The starting design was an antibody Fv set against an exposed loop of the molybdopterin synthase sulfur carrier subunit from Nitrospirota.

Target sequence: MAQVKLFGMLKTLVAGVNILDMPLADGAQVKDLVDALYVQYPTLGELLRQKKVVVSVNQEIAHWETTLAESDEIALLPPFAGGA

Starting design: VH: QVQLTESGPGLVAPSQSLSITCTVSGFSLTSSNVHWVRQPPGKGLEWLVVILKEDGKLYNSALKSRLSISKDNSKSQVFLKMNSLQTDDTAMYYCARNNAMDYWGQGTTLTVSS VL: DIELTQSPATLSVTPGDSVSLSCRASQSIDDNLHWYQQKSHESPRLLIKYASELESGIPSRFSGSGSGTDFTLSINSVETEDFGMYFCQQQEKLPLTFGGGTKLEIK

Modelled complex:
Amino acid sequence: MAQVKLFGMLKTLVAGVNILDMPLADGAQVKDLVDALYVQYPTLGELLRQKKVVVSVNQEIAHWETTLAESDEIALLPPFAGGA
Amino acid sequence: QVQLTESGPGLVAPSQSLSITCTVSGFSLTSSNVHWVRQPPGKGLEWLVVILKEDGKLYNSALKSRLSISKDNSKSQVFLKMNSLQTDDTAMYYCARNNAMDYWGQGTTLTVSS
Amino acid sequence: DIELTQSPATLSVTPGDSVSLSCRASQSIDDNLHWYQQKSHESPRLLIKYASELESGIPSRFSGSGSGTDFTLSINSVETEDFGMYFCQQQEKLPLTFGGGTKLEIK
């Protein structure tokens, strides 16, 4: 299980919770996380697929191909322009 | 003024299905989440499911195989179904609005008995 | 699942007393805790959200404190209308869970 932390307005897409537990296989990549999120949380997943949500892994912006470990800090952040 | 009202069958035999409706007024289902929560007689509260304002559905995993939720925004109604009822499903069933659940219906009693 | 343990199970008091009700979470939930009151034969009523934010229309004798795992609901000078059940509920992660409740009853 990977823990995915949500920030800002993104929490409203998951009933206001801060953390999602997501089952991920060994060797899973960010793109696999996005696919899993789309199945469980369609609105959030669609925004991820549209690149309107930033994925952070261990406090760095991640790529689709970034490999995930269970101990990784995974965060979903609103886009930079939403900070005003 | 905000109101939620549950309606359901009252008494149901074991193995049958529950269908209950939450009718809301004073707000739009497109602007608020709606939860279902149950309370067995003399016991605490158990969260069942939420349908989000944008139609997402999040289930209590312990009950997901037996639950389904839907809504009709134009009729201001939320629908809960639960299959394979057993006597321990006997409870008051509430619908409630928003994340911190700021408004609750009066509840509808379900009794599951032979 | 995040378990919420409320104590005491029952609290017997005289109107005018001040009381504190405890809710302990099995893991940190930051301030994502809400308090509800449920009187006999009534629906729950939101009192406090996010550990310490008083809901609109709730008397100021109610207050909440705490963060992380330990939370307190305080009632300053209990009134006869305050007797009933009190539940805490966490919003940190799914499934949303409630504590077992504290019964506040007249001594």
């Amino acid at each position: 299980m990977a823990q995915v932390k949500l920030f800002g307005m993104l929490k409203t897409l998951v009933a206001g919770v801060n953390i999602l537990d997501m089952p991920l296989a060994d060797g899973a990549q960010v793109k696999d996380l996005v696919d899993a999120l789309y199945v469980q949380y369609p609105t959030l997943g669609e925004l991820l697929r549209q690149k309107k949500v930033v994925v952070s892994v261990n406090q760095e912006i991640a790529h689709w191909e970034t490999t995930l470990a269970e101990s990784d800090e995974i965060a979903l952040l609103p886009p930079f322009a939403g900070g005003a | 003024q905000v109101q939620l009202t549950e309606s359901g069958p009252g008494l149901v035999a074991p193995s049958q299905s529950l269908s209950i409706t939450c009718t809301v007024s004073g707000f739009s289902l497109t602007s608020s989440n709606v939860h279902w929560v149950r309370q067995p007689p003399g016991k605490g509260l158990e969260w069942l499911v939420v349908i989000l304002k944008e139609d997402g559905k999040l289930y209590n995993s312990a009950l997901k195989s037996r639950l389904s939720i839907s809504k009709d925004n134009s009729k201001s109604q939320v629908f809960l179904k639960m299959n394979s009822l057993q006597t321990d499903d006997t409870a008051m069933y509430y619908c409630a609005r928003n994340n911190a659940m700021d408004y609750w219906g009066q509840g509808t009693t379900l009794t599951v008995s032979s | 699942d995040i378990e919420l343990t409320q104590s005491p199970a029952t609290l017997s008091v005289t109107p005018g007393d001040s009381v504190s009700l405890s809710c302990r979470a099995s893991q940190s939930i930051d301030d994502n805790l809400h308090w509800y009151q449920q009187k006999s034969h009534e629906s729950p009523r939101l009192l406090i959200k996010y550990a310490s934010e008083l809901e609109s229309g709730i008397p100021s004798r109610f207050s909440g404190s705490g963060s992380g795992t330990d939370f307190t609901l305080s009632i300053n000078s209990v009134e006869t209308e305050d007797f009933g059940m009190y539940f805490c509920q966490q919003q940190e992660k799914l499934p949303l869970t409630f504590g077992g409740g504290t019964k506040l009853e007249i001594k």

Numbering is sequential along each chain, and residues without a VH or VL label belong to the target. VL CDR-L3 ran alongside Asn18 and Ile19, joining them backbone to backbone, while the VH loops covered Val14, Ala15 and Tyr41. All structures and binding effects described here were computed, not measured.

## Variant 1: VH 58, VL 91 and 94

VH Leu58Tyr, VL Gln91Glu and VL Leu94Phe replaced a leucine against Val14 and Tyr41, a glutamine hydrogen-bonded to the Ala15 backbone, and a leucine against Val17. This variant was predicted to bind far worse than the start. No reliable pose emerged, leaving the cause open.

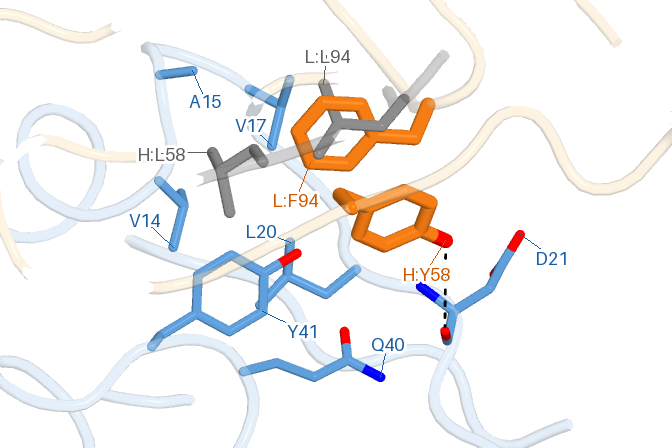
VL Leu94Phe and VH Leu58Tyr near Val14, Val17 and Tyr41, with old side chains gray, new ones orange and target residues blue. Only one of the repeated predictions is pictured each time, with dashes for its possible hydrogen bonds; the discussion ignores those that don't recur across predictions.

## Variant 2: VH 52, VL 92

VH Leu52Ile altered a contact with Ala15, and VL Glu92Arg reversed the charge of the residue paired with Asn18 and Ile19. Predicted binding got much worse. The complex was too uncertain to blame either mutation.

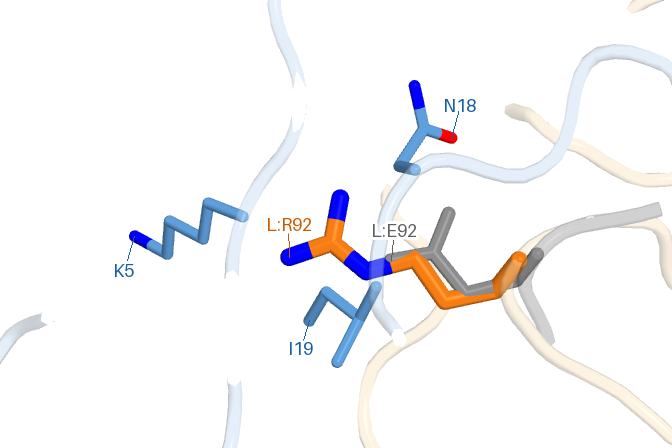
VL Glu92Arg with Lys5, Asn18 and Ile19.

## Variant 3: VH 99, VL 30

VH Asn99Asp changed a residue resting on Ala15, and VL Asp30Glu lengthened one that grazed Asn18. The modelled interface was more stable, making this the best design so far. VH Asp99 still touched Ala15, while VL Glu30 formed a salt bridge with Lys5. Its extra methylene probably supplied the reach, though the mutations were not tested separately.

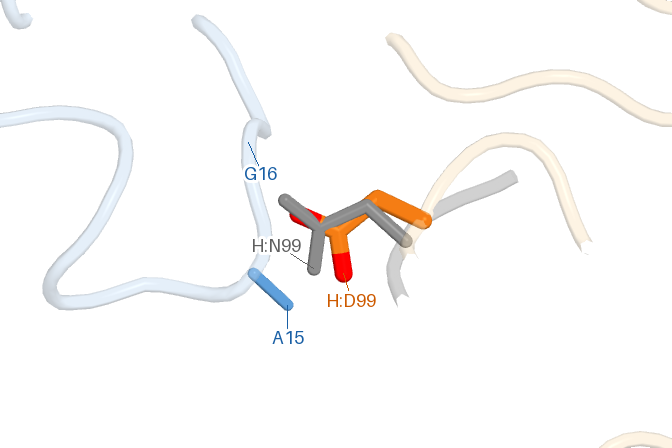
VH Asn99Asp beside Ala15 and Gly16.

## Variant 4: VH 58, VL 32 and 93

VH Leu58Phe, VL Asn32Asp and VL Lys93Gly changed the contact with Val14 and Tyr41, a light touch on Asn18, and a lysine that lay against Ile19 and salt-bridged Asp21. The binder was expected to hold on far more loosely than the best design so far. It found no dependable pose. Glycine can replace neither lysine's charge nor its packing, which may have contributed.

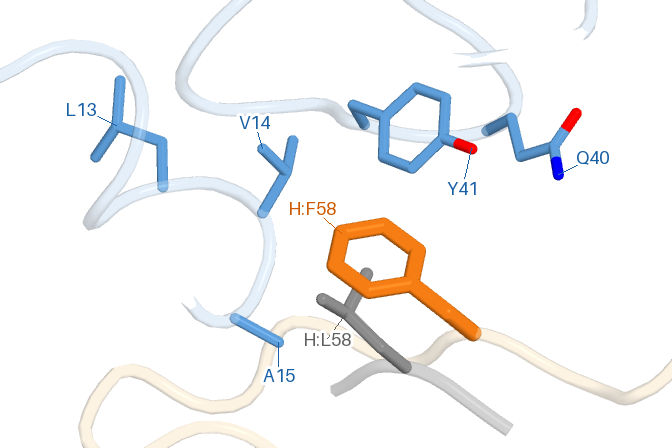
VH Leu58Phe near Val14, Gln40 and Tyr41.

## Variant 5: VH 54, VL 27

VH Glu54Tyr and VL Gln27His changed peripheral residues, the first brushing Thr12 and Leu13, the second Gln3. The variant was predicted to bind much worse. Its placement was uncertain, and such faint original contacts did not explain the drop.

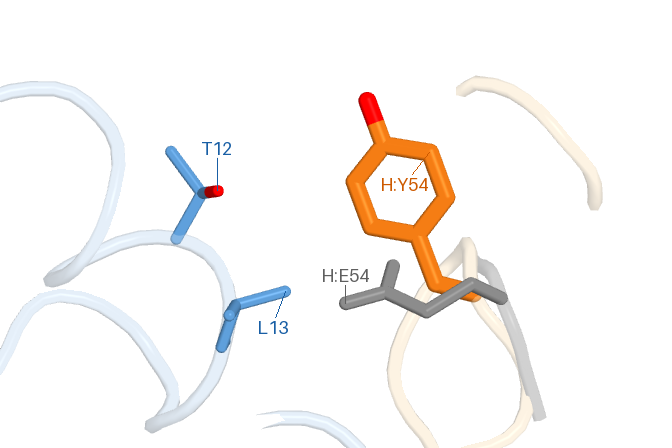
VH Glu54Tyr near Thr12 and Leu13, laid onto the earlier design's pose.

## Variant 6: VH 54, VL 32

VH Glu54Asp shortened the acid near Thr12 and Leu13, and VL Asn32His put a ring at the fringe of Asn18. Computed binding fell sharply. The new residues hydrogen-bonded to Thr43 and Asn18 respectively, but the pose shifted and VL Glu30 lost Lys5. The new bonds apparently did not repay that disruption.

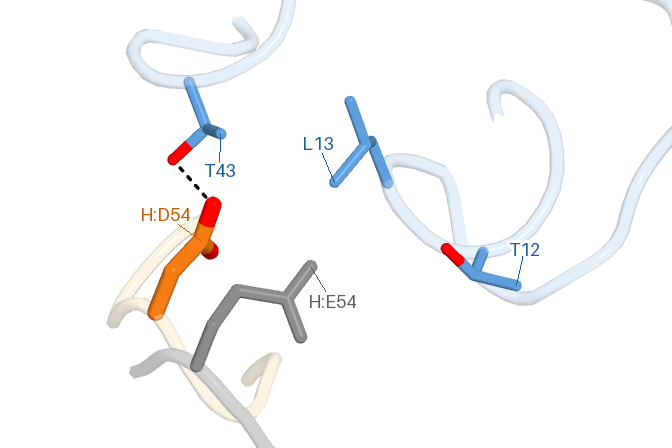
VH Glu54Asp with Thr12, Leu13 and Thr43.

## Variant 7: VH 58, VL 27 and 94

VH Leu58Tyr, VL Gln27Ile and VL Leu94Phe replaced residues against Val14 and Tyr41, just reaching Gln3, and against Val17, respectively. The predicted interface was more stable, and this became the best design so far.

VH Tyr58 kept the old packing and added a hydrogen bond to the Leu13 backbone. VL Phe94 spread across Val14, Ala15, Val17 and Tyr41, while VL Ile27 made no lasting contact. VH Val50 also met Ala15, and VL Asn32 bonded to Asn18. The rings probably covered this hydrophobic patch more fully than the leucines had. Both appeared in variant 1, casting suspicion on its VL Gln91Glu, since a carboxylate cannot donate a hydrogen bond to a backbone carbonyl.

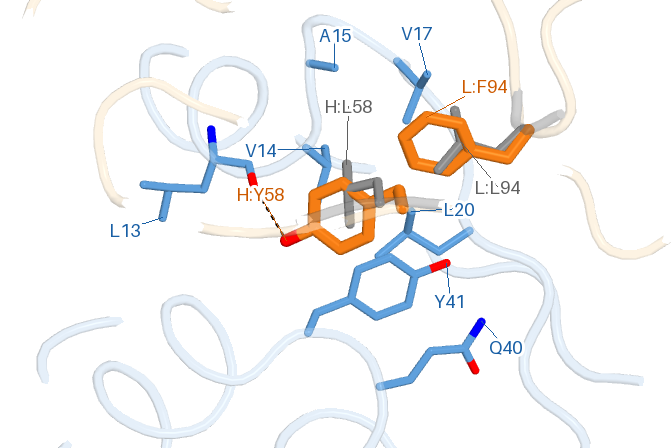
VH Leu58Tyr and VL Leu94Phe with Leu13, Val14, Ala15, Val17 and Tyr41.

## Variant 8: VH 99, VL 91 and 94

VH Asp99Asn and VL Gln91Asn changed residues touching Ala15, and VL Phe94Leu removed the ring from the hydrophobic patch. The modelled grip was looser than that of the best design so far. Both asparagines bonded to the Ala15 backbone, but VL Leu94 reached only Val17. VH Val50 lost Ala15, and VL Glu30 and VL Asn32 lost hydrogen bonds to Asn18. Reduced hydrophobic coverage was a likely cause.

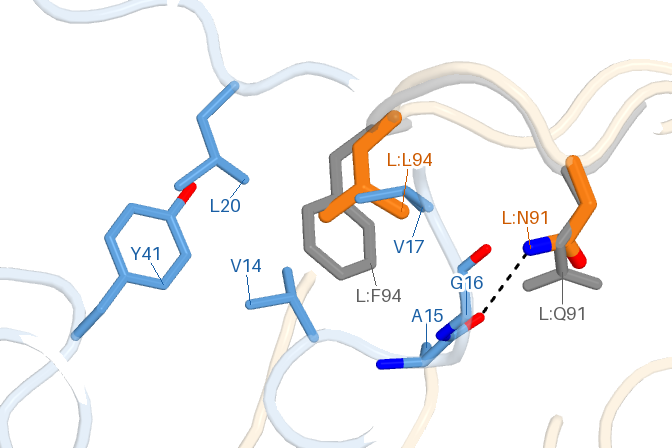
VL Phe94Leu and VL Gln91Asn near Val14, Ala15, Gly16 and Val17.

## Variant 9: VH 54, VL 92 and 96

VH Glu54Val, VL Glu92Ser and VL Leu96Pro replaced residues skimming Thr12, Leu13 and Thr43, pairing with Asn18 and Ile19, and grazing Val17, respectively. The variant was predicted to bind far worse. No credible pose was found; proline may have distorted CDR-L3.

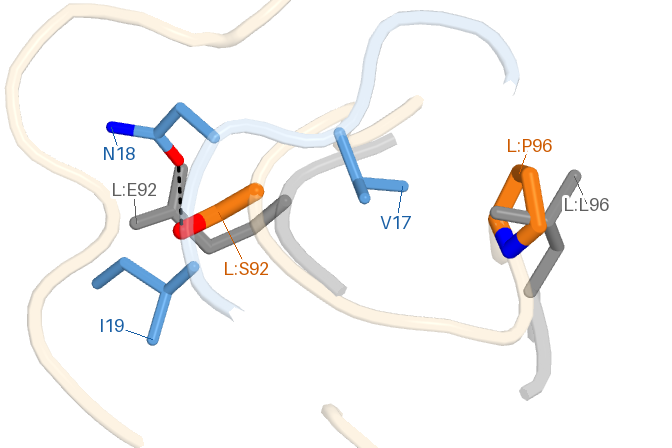
VL Glu92Ser and VL Leu96Pro near Val17, Asn18 and Ile19.

## Variant 10: VH 54, VL 93 and 94

VH Glu54Asp shortened the peripheral acid near Thr12, VL Lys93Met neutralized the partner of Asp21, and VL Phe94Leu shrank the residue covering Val14 and Val17. Expected binding worsened greatly. The pose was unresolved, but giving up both a salt bridge and the ring was plausibly costly.

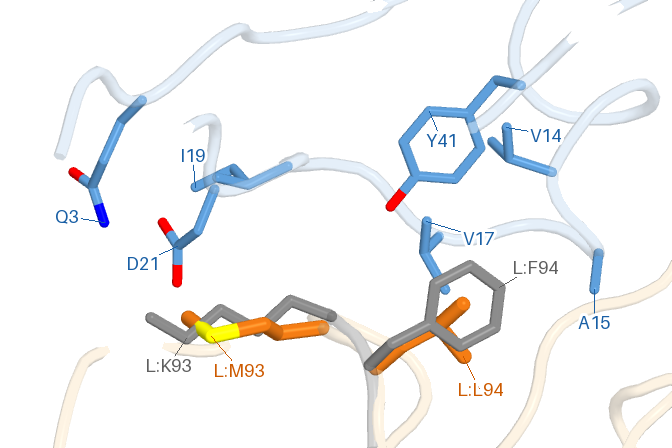
VL Phe94Leu and VL Lys93Met near Val17, Ile19 and Asp21, laid onto the earlier design's pose.

## Variant 11: VH 58, VL 92 and 93

VH Tyr58Arg replaced the ring against Leu13, Val14 and Tyr41, while VL Glu92Lys and VL Lys93Arg changed the stretch along Asn18, Ile19 and Asp21. The computed interface was far less stable. Both VL positions kept their contacts, but VH Arg58 offered only a hydrogen bond to Tyr41. VH Leu52 moved from Leu13 to Tyr41, and VL Glu30 and VL Asn32 lost their Asn18 bonds. A charge probably suited the hydrophobic patch poorly.

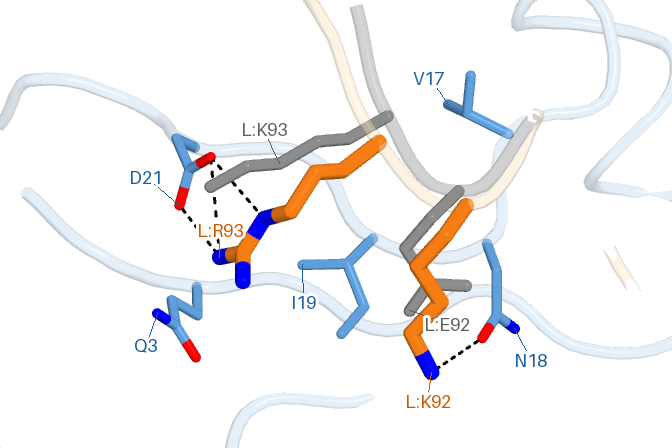
VL Glu92Lys and VL Lys93Arg with Asn18, Ile19 and Asp21.

## Variant 12: VH 54, VL 94

VH Glu54Gln neutralized the residue skimming Thr12, and VL Phe94Ile replaced the ring over Val14, Ala15, Val17 and Tyr41. The binder was predicted to hold on much more loosely. VH Gln54 bonded to the Thr12 backbone, but VL Ile94 only brushed Val14 and Val17, and VL Asn32 lost its Asn18 bond. Hydrophobicity without the ring's breadth seemed insufficient.

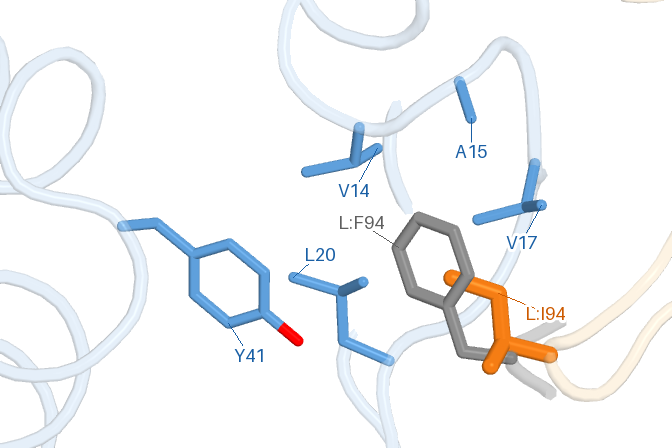
VL Phe94Ile near Val14, Ala15, Val17 and Tyr41.

## Variant 13: VH 99, VL 94

VH Asp99Leu changed a contact with Ala15, and VL Phe94His swapped the ring on the hydrophobic patch. This variant bound far worse in the prediction. It had no trustworthy pose, though a smaller, polar ring would plausibly suit those valines less well.

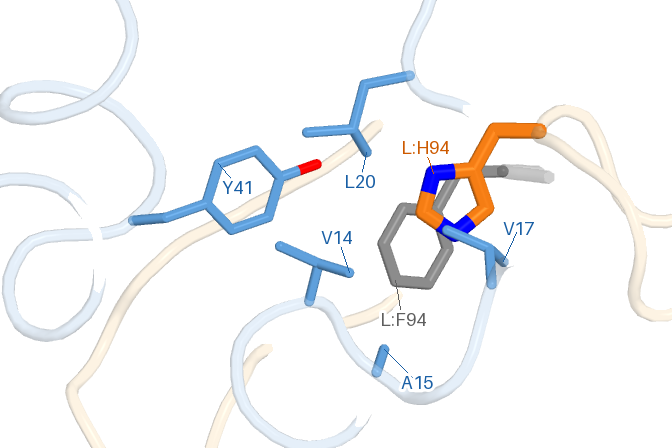
VL Phe94His near Val14, Val17 and Tyr41.

## Variant 14: VH 52, VL 92 and 93

VH Leu52Phe, VL Glu92Phe and VL Lys93His put rings in place of residues contacting Leu13, Asn18 and Ile19, and Ile19 and Asp21, respectively. Modelled binding got much worse. VH Phe52 reached Val14, Ala15 and Tyr41, VL Phe92 kept only packing and backbone bonds, and VL His93 traded the salt bridge for a hydrogen bond. The pose shifted, perhaps through crowding, breaking the VH Val50 contact with Ala15, the VH Tyr58 bond to Leu13 and the VL Glu30 bridge to Lys5.

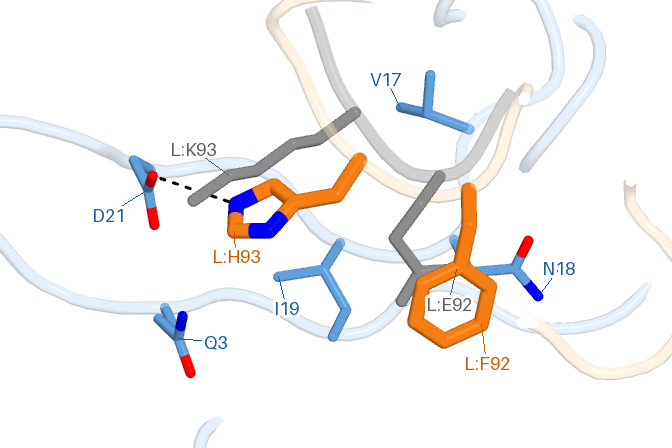
VL Glu92Phe and VL Lys93His with Asn18, Ile19 and Asp21.

## Variant 15: VL 91 and 92

VL Gln91Asn shortened the amide bonded to Ala15, and VL Glu92Gln neutralized the partner of Asn18 and Ile19. The predicted interface was more stable than that of the best design so far. VL Asn91 bonded to the backbone of both Ala15 and Gly16, and VL Gln92 kept the hydrogen bonds of its predecessor. VL Asn32 switched from Asn18 to the Gly16 backbone, VL Glu30 lost its Asn18 bond, and VL Lys93 settled against Asp21. The pair may have fitted the loop's backbone more closely.

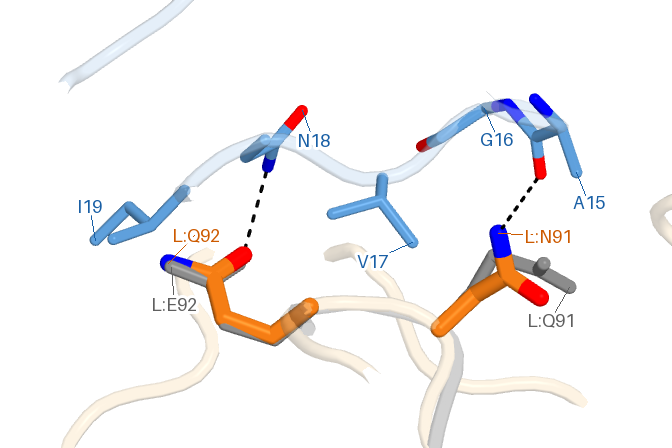
VL Glu92Gln and VL Gln91Asn along Ala15, Gly16, Asn18 and Ile19.

## What the target wants

Variant 15 was the best overall, with a confidently modelled interface and far better predicted binding than the start. It carried VH Leu58Tyr and Asn99Asp, plus VL Gln27Ile, Asp30Glu, Gln91Asn, Glu92Gln and Leu94Phe.

Final design: VH: QVQLTESGPGLVAPSQSLSITCTVSGFSLTSSNVHWVRQPPGKGLEWLVVILKEDGKYYNSALKSRLSISKDNSKSQVFLKMNSLQTDDTAMYYCARNDAMDYWGQGTTLTVSS VL: DIELTQSPATLSVTPGDSVSLSCRASISIEDNLHWYQQKSHESPRLLIKYASELESGIPSRFSGSGSGTDFTLSINSVETEDFGMYFCQQNQKFPLTFGGGTKLEIK

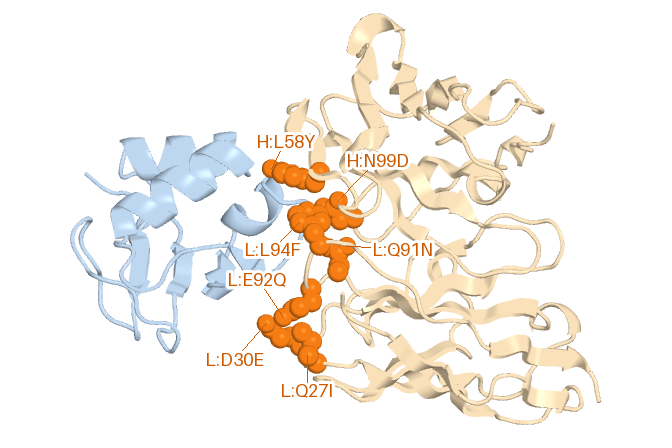
The final complex, with the target pale blue, the binder pale orange and side chains that differ from the start as orange spheres.

The predictions favored aromatic cover for the Val14, Ala15, Val17 and Tyr41 patch, from VL Phe94 and VH Tyr58, with VH Val50, VH Leu52 and VH Asp99 around Ala15. They favored small amides at VL 32 and 91 for the loop's exposed backbone, and glutamine at VL 92 alongside Asn18 and Ile19. At the edges, VL Glu30 and VL Lys93 supplied opposite charges for Lys5 and Asp21.

Mutations were always combined, so the warnings are tentative. The predictions argued against smaller or polar replacements for VL Phe94, arginine at VH 58, an acid at VL 91, positive or bulky residues at VL 92, and replacing VL Lys93 or VH Glu54.